A lone arginine stands among the aspartates, glutamates and hydrophobic side chains of this site on a type 11 methyltransferase from Flavobacteriales. Facing it is a 70-residue minibinder of two helices. All structures and binding effects here are computed rather than measured, and may be mistaken.

The target, possibly one domain of the protein: MIEVYKTNILKKKQARRIKKQIKNRFPNYCIDFDLEDCDHILRIENFNDILDNDVIINMVQKQGFNIEILTDEISIVNI

The starting binder: SLEELKKEARKLKKKMWMLESQISRVEYAIKQNGESPELLSALEELKSKLFIARYMRESTLEMIEEIENQ

Structure prediction before any mutation:
């Protein structure tokens, strides 16, 4: 599963620290940032399984940053 | 202009990531609940949109490279 999050993480050093913490807890997660995007995007992939969104959100919030899932609603017929 | 092309490439990257996320959610729904005509149709449409977005981004990046190499 792939989840895309909107954050307020501004600096590469902050993103690198958060990536390391998530990777330590979830070694199988693939983590990418796009800090140049206006939404300061965090993308996480876990191949063949779900993501623990609640834990990810909590970990980022404990570092002092805002985070929310950046997903368009998947309407069954209105994608 | 070069600035407009760079802005478009960023917009396409974000669109690709959102489409990838939507595809992964539909694939998970199929895994949990089985196939349905609606889910298979949504998956096909999303994969087609992702292919188009990837192609457009690659084309945009090539145009940027051509301008920057002049």
């Amino acid at each position: 599963m792939i989840e895309v999050y909107k954050t307020n993480i501004l600096k590469k050093k902050q993103a690198r620290r958060i990536k390391k913490q998530i990777k330590n807890r979830f070694p199988n997660y693939c983590i990418d940032f796009d800090l140049e995007d206006c939404d300061h995007i965090l993308r996480i992939e876990n191949f063949n399984d779900i993501l623990d969104n609640d834990v990810i959100i909590n970990m980022v919030q404990k570092q002092g940053f805002n985070i929310e899932i950046l997903t368009d609603e998947i309407s069954i017929v209105n994608i | 202009s070069l600035e407009e092309l760079k802005k478009e490439a960023r917009k396409l990257k974000k669109k690709m990531w959102m489409l990838e996320s939507q595809i992964s959610r539909v694939e998970y729904a199929i895994k949990q609940n089985g196939e349905s005509p609606e889910l298979l149709s949504a998956l096909e449409e999303l994969k087609s949109k992702l292919f188009i977005a990837r192609y457009m981004r690659e084309s945009t990046l090539e145009m940027i490279e051509e301008i920057e190499n002049q």

Each trial makes one or more swaps in the parent, the best binder so far.

Problem. Up, down or flat: how does N33Q affect predicted binding?

Solution. Flat. Binder position 33, on the first helix, makes no lasting contact with the target as either asparagine or glutamine, so the longer amide appears to have nothing to reach. The parent stays.

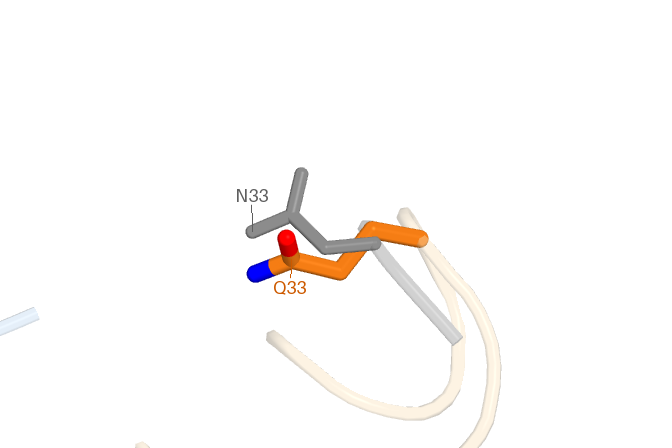
N33Q, with the old side chain gray and the new one orange; target residues, blue in close-ups, are too distant to appear here. Here and below, any dashes link polar atoms that lie close in one sampled model; a bond that most other predictions lack is treated as absent in the text.

Problem. Is R10N+S21L predicted to improve on the parent?

Solution. No, it is a large step backward, and the variant cannot be placed reliably on the target. In the parent, Arg10 only grazes target Glu36, while Ser21 rests against target Ile2 and hydrogen-bonds to its backbone. Leucine cannot make that bond and may crowd the strand, though neither swap is tested alone.

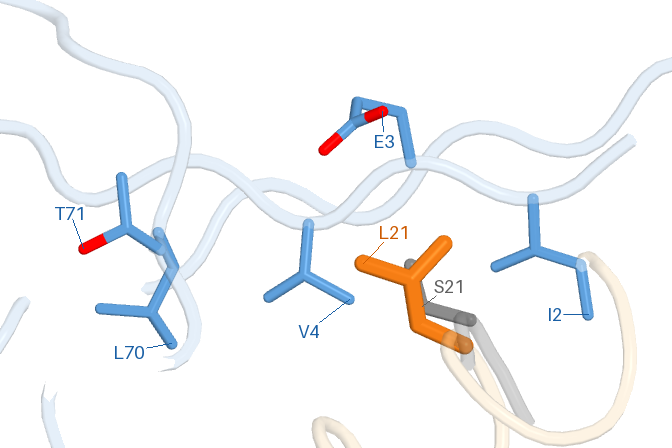
S21L beside target Ile2, Glu3, Val4 and Leu70.

Problem. What is the verdict on K14L+K31G: a help, a hindrance or neither for modelled binding?

Solution. A hindrance. Binder Lys14 forms salt bridges with target Asp37 and Asp39; leucine touches target Ile41 and Leu70 but offers no charge. Glycine also removes the hydrogen bond from binder Lys31 to the backbone of target Asn48. Either loss could account for the decline.

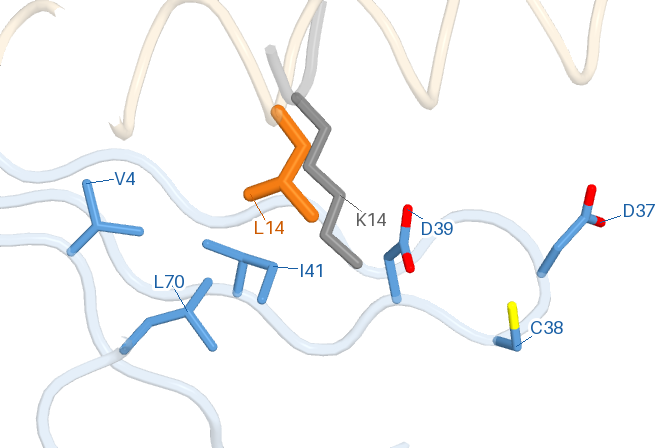
K14L near target Asp37, Asp39, Ile41 and Leu70.

Problem. Is the binder expected to bind better with Q22H?

Solution. No, about the same. Binder Gln22 lies against target Ile74. Histidine keeps that contact and adds a hydrogen bond to the same residue's backbone, perhaps only replacing a bond to water. The swap is not kept.

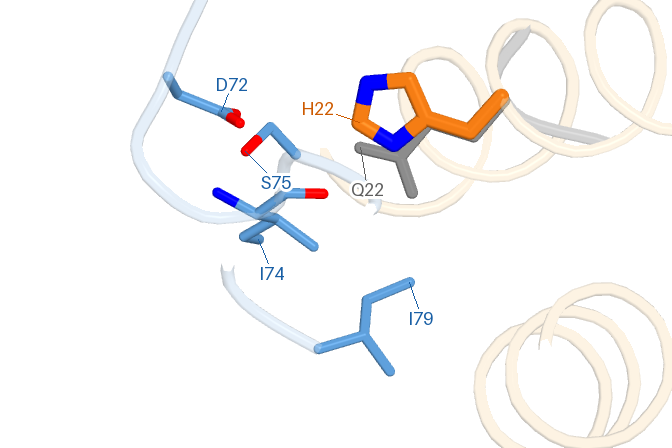
Q22H with target Asp72, Ile74, Ser75 and Ile79.

Problem. Is S24N tolerated without loss of predicted affinity?

Solution. No, much predicted affinity is lost, and no dependable binding arrangement emerges. Binder Ser24 nestles against target Met1 and Ile2 and hydrogen-bonds to the latter's backbone. Asparagine can form hydrogen bonds too, so the likely trouble is its size and geometry in a space suited to a short hydroxyl side chain.

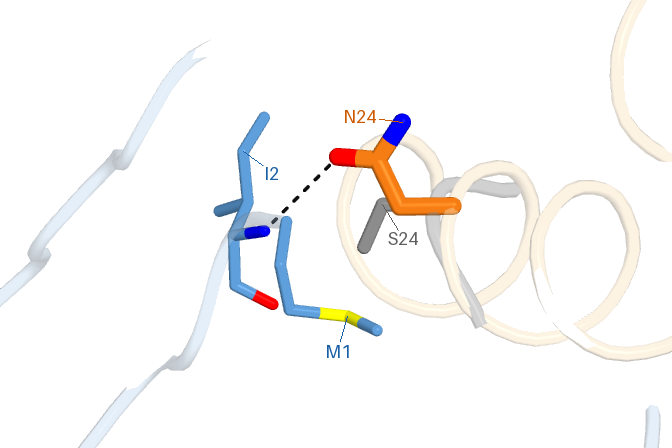
S24N next to target Met1 and Ile2.

Problem. Does W17D favor or disfavor computed binding?

Solution. It disfavors it. Binder Trp17 spreads across target Asp32, Asp34, Ile41 and Arg43, the site's lone arginine. Aspartate gains a salt bridge to that arginine but gives up the broad cover. Binder Lys13 also comes close to the like-charged arginine, and binder Ser21 and Ser24 lose contacts with target Ile2. The new charge pair seems poor compensation for the ring.

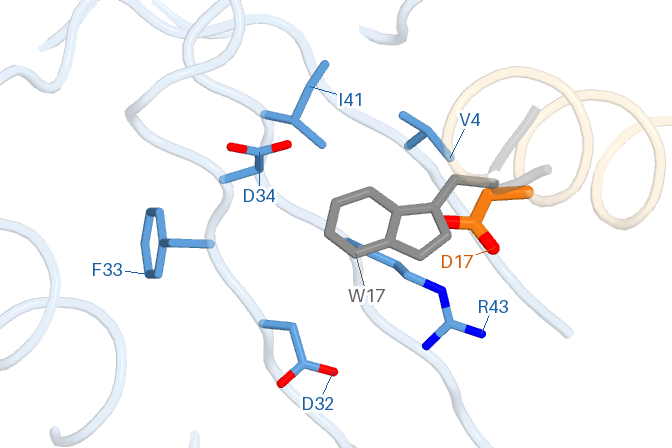
W17D facing target Asp32, Asp34, Ile41 and Arg43.

Problem. Does M18W+S24H send predicted binding up or down, or leave it flat?

Solution. Down, with the binder's placement left uncertain. In the parent, Met18 lies on target Val4, Leu70 and Thr71, and Ser24 bonds to the backbone of target Ile2. Both swaps put rigid rings where slimmer side chains fit, so crowding at either position is plausible.

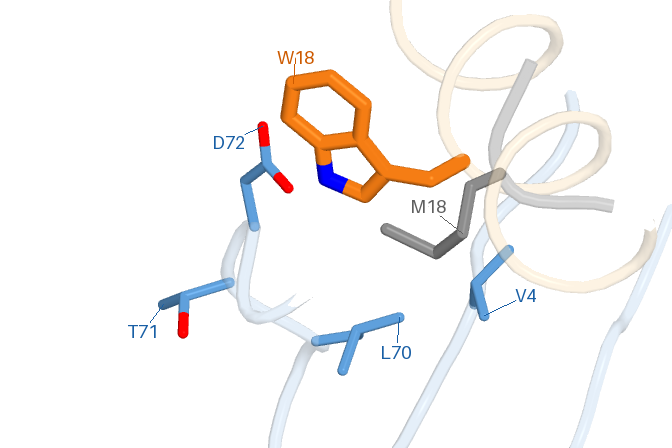
M18W beside target Val4, Leu70, Thr71 and Asp72.

Problem. Should A42G+L46I be expected to improve on the parent?

Solution. No, the two are roughly equal. Both positions lie on the binder's second helix. Position 42 merely brushes the target before and after, while isoleucine at 46 picks up contact with target Ile76. That peripheral packing apparently adds little, and the starting design remains the parent.

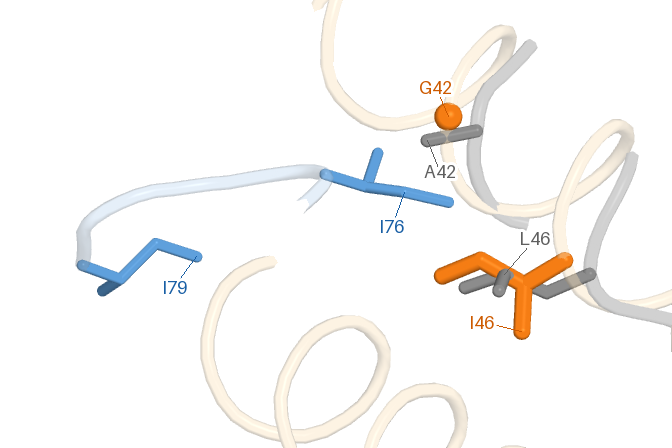
A42G+L46I near target Ile76 and Ile79.

Problem. Is M18L+K49M a help, a hindrance or neither for predicted binding?

Solution. A help, and both swaps are carried forward. Binder Leu18 keeps methionine's contacts with target Val4 and Leu70 but lets go of Thr71. On the second helix, Lys49 had bonded to the backbone of target Ile79, whereas Met49 leans on target Ile76. Both new side chains meet hydrophobic partners, which may explain the gain, but the credit cannot be divided.

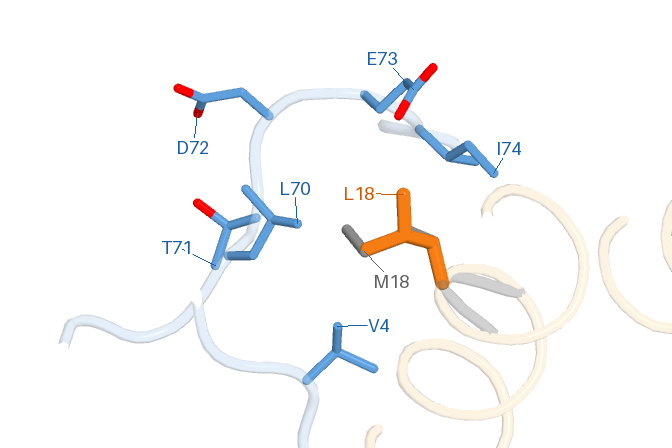
M18L with target Val4, Leu70, Thr71 and Ile74.

Problem. Does modelled binding get better with L19I+R25I?

Solution. No, worse. Binder position 19 touches target Ile74 either way. Replacing binder Arg25, however, removes a salt bridge to target Glu3, and the isoleucine only skims target Met1 and Ile79. The lost charge pair is the likelier cause, and new contact between binder Val26 and target Ile79 does not rescue the variant.

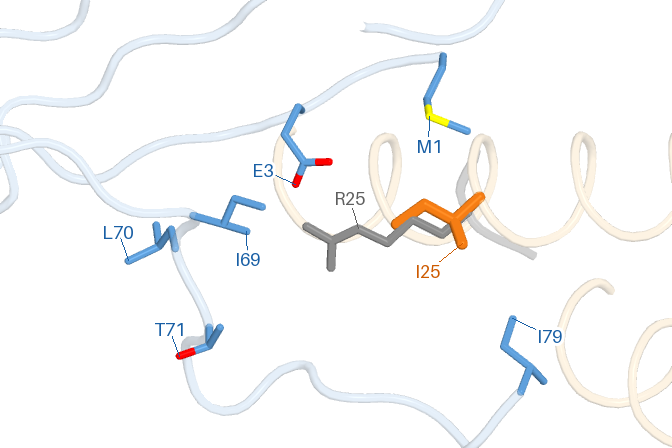
R25I near target Met1, Glu3 and Ile79.

Problem. Can the parent take W17A+S24N without losing predicted affinity?

Solution. No, the predicted loss is large, and no trustworthy complex results. Alanine strips away the binder ring that covers target Ile41 and Arg43, while asparagine replaces the serine bonded to target Ile2. S24N alone does severe harm in the earlier parent, so this trial says little about alanine itself.

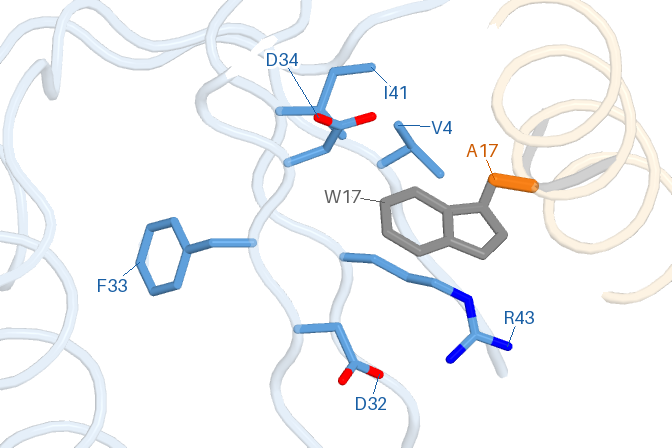
W17A, laid onto the parent's pose, with target Asp32, Asp34, Ile41 and Arg43.

Problem. Comment on whether S21T+E38Q favors or disfavors predicted binding.

Solution. It disfavors it. Binder position 38 has no stable target partner in either form, which points toward position 21. Threonine there touches target Ile2, Glu3 and Val4 but lacks serine's backbone hydrogen bond, and binder Leu18 loses contact with target Val4. The added methyl may keep the hydroxyl from lining up.

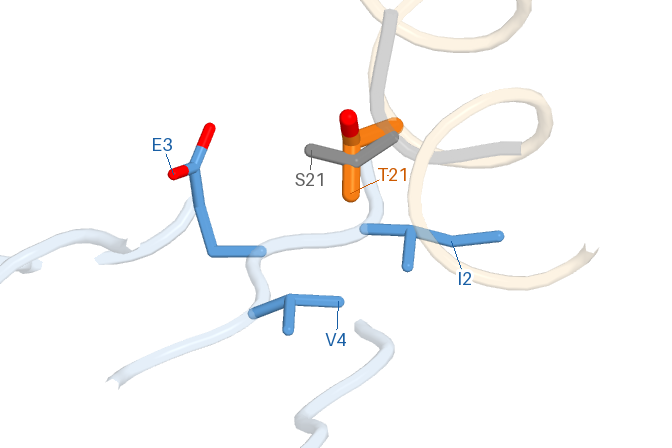
S21T against target Ile2, Glu3 and Val4.

Problem. Up, down or flat: where does E38L+L46F take computed binding?

Solution. Flat, so the parent stands. Binder position 38 still makes no regular contact. Leu46 touches target Ile76 in this parent and phenylalanine does not, while binder Lys14 gains contact with target Glu73. These shifts seem to be minor or to cancel.

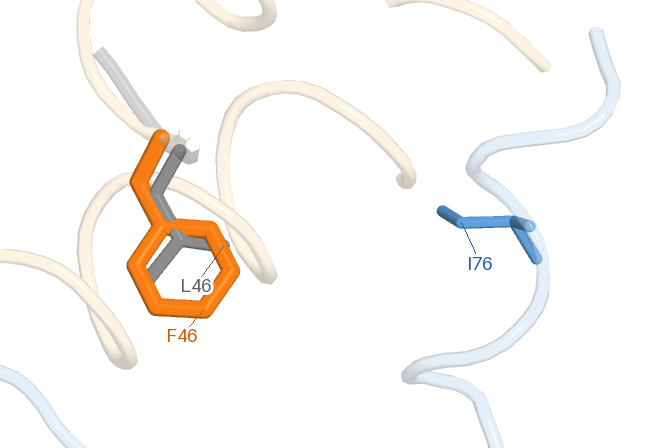
L46F with target Ile76.

Problem. Is E45T+L46N a predicted improvement on the parent?

Solution. No, it is roughly equal and is not kept. Binder Glu45 and Leu46 both rest on target Ile76, and neither replacement holds that contact. Shedding both without evident cost suggests that this stretch of the second helix contributes little.

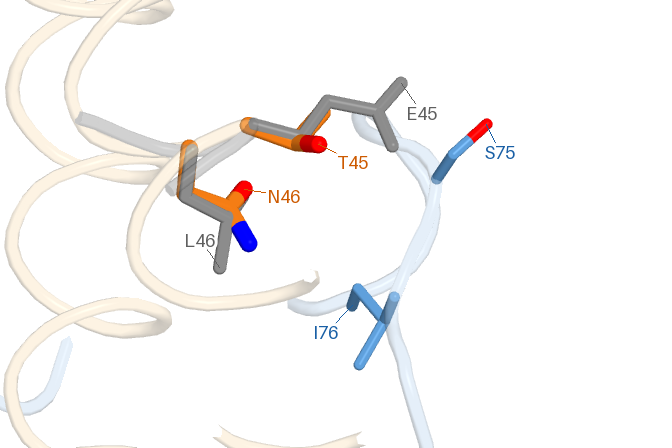
E45T+L46N near target Ser75 and Ile76.

Problem. Would E62K+I67K be expected to help binding, hinder it or do neither?

Solution. Neither, really. Added positive charge might seem to suit an acidic target, but these second-helix positions have no consistent target partner before or after. Binder Met49 gains contact with target Ile74, to no clear effect, and the parent is unchanged.

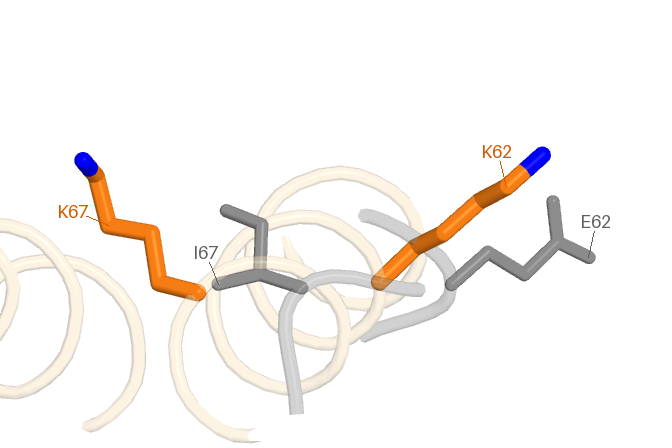
E62K+I67K, with no target residue near enough to draw.

Problem. Is binding predicted to be better with S21N+Q22G?

Solution. No, far worse, and the contacts do not readily explain so large a drop. Binder Asn21 still bonds to the backbone of target Ile2, though serine's packing is gone, and position 22 has no lasting contact in parent or variant. Binder Arg10 even gains a salt bridge to target Glu36. Asparagine may fit poorly, or glycine may destabilize the helix.

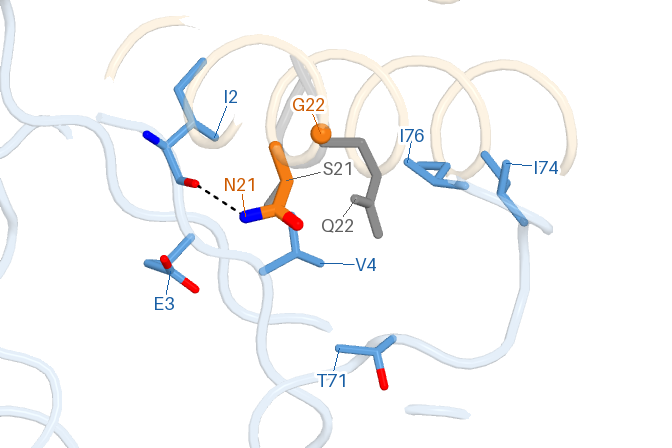
S21N+Q22G with target Ile2, Glu3, Val4 and Ile74.

Problem. Is K14R tolerated without loss of computed affinity?

Solution. Yes, and computed affinity even improves, so the swap joins the parent. Binder Arg14 keeps the salt bridges to target Asp37 and Asp39, adds one to Asp72, and lies against Leu70 as well as Ile41. Its longer reach and broad charged group probably suit this cluster of acids. Nearby, binder Lys13 meets target Asp34, and binder Trp17 meets target Phe33.

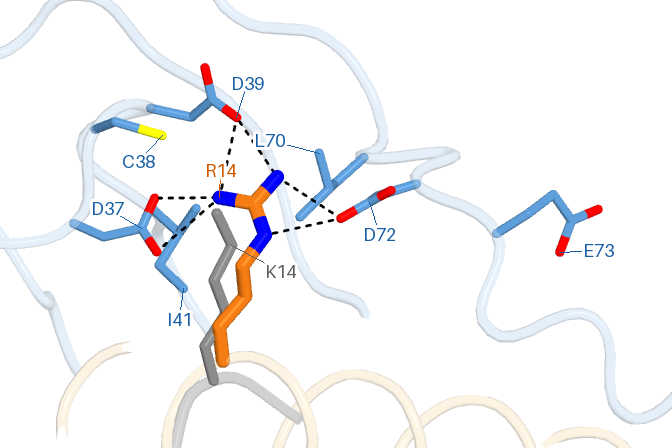
K14R among target Asp37, Asp39, Ile41, Leu70 and Asp72.

Problem. Does R25K+E27K favor or disfavor modelled binding?

Solution. It favors it, and both swaps are kept. Binder Lys25 preserves the salt bridge to target Glu3 and adds packing against target Met1, although binder Ala42 loses touch with target Val77. Binder position 27 has no persistent contact, but reversing its charge may suit the acidic surface from a distance. Either swap could be responsible.

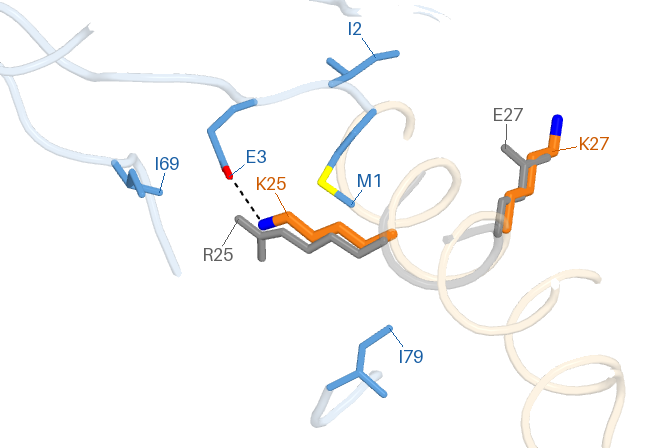
R25K+E27K near target Met1, Ile2 and Glu3.

The best design carries K14R+M18L+R25K+E27K+K49M. It is predicted to be far better than the start, and its interface is modelled with confidence.

Its sequence: SLEELKKEARKLKRKMWLLESQISKVKYAIKQNGESPELLSALEELKSMLFIARYMRESTLEMIEEIENQ

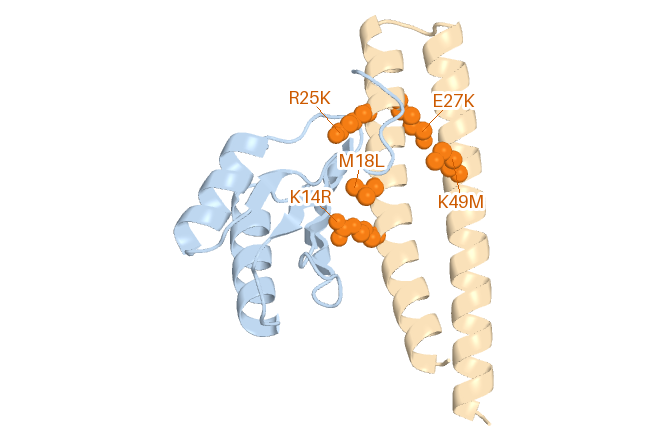
The final complex, with the target pale blue, the binder pale orange and the side chains that differ from the start as orange spheres.

The predictions favor a binder whose first helix carries the interface. Serines at binder positions 21 and 24 fit against target Ile2 and hydrogen-bond to its backbone. Tryptophan at 17 covers the strand surface around target Ile41 and Arg43, and binder Glu20 pairs with that arginine. Leucine at 18, introduced together with methionine at 49, supplies a medium-sized hydrophobic partner for target Leu70. Farther along, binder Tyr28, never varied, rests on target Met1 and Ile50, and binder Lys31 bonds to the backbone of target Asn48.

Positive charge is favored where it meets an acid: arginine at binder position 14 for target Asp37 and Asp39, and lysine at 25, introduced together with lysine at 27, for target Glu3. Swaps confined to the second helix make little predicted difference. The changes to avoid are enlarging either serine, giving up the tryptophan ring, and trading the charges at 14 or 25 for hydrophobic side chains. Several of these are tried only in pairs, but every variant containing one is predicted to bind less well.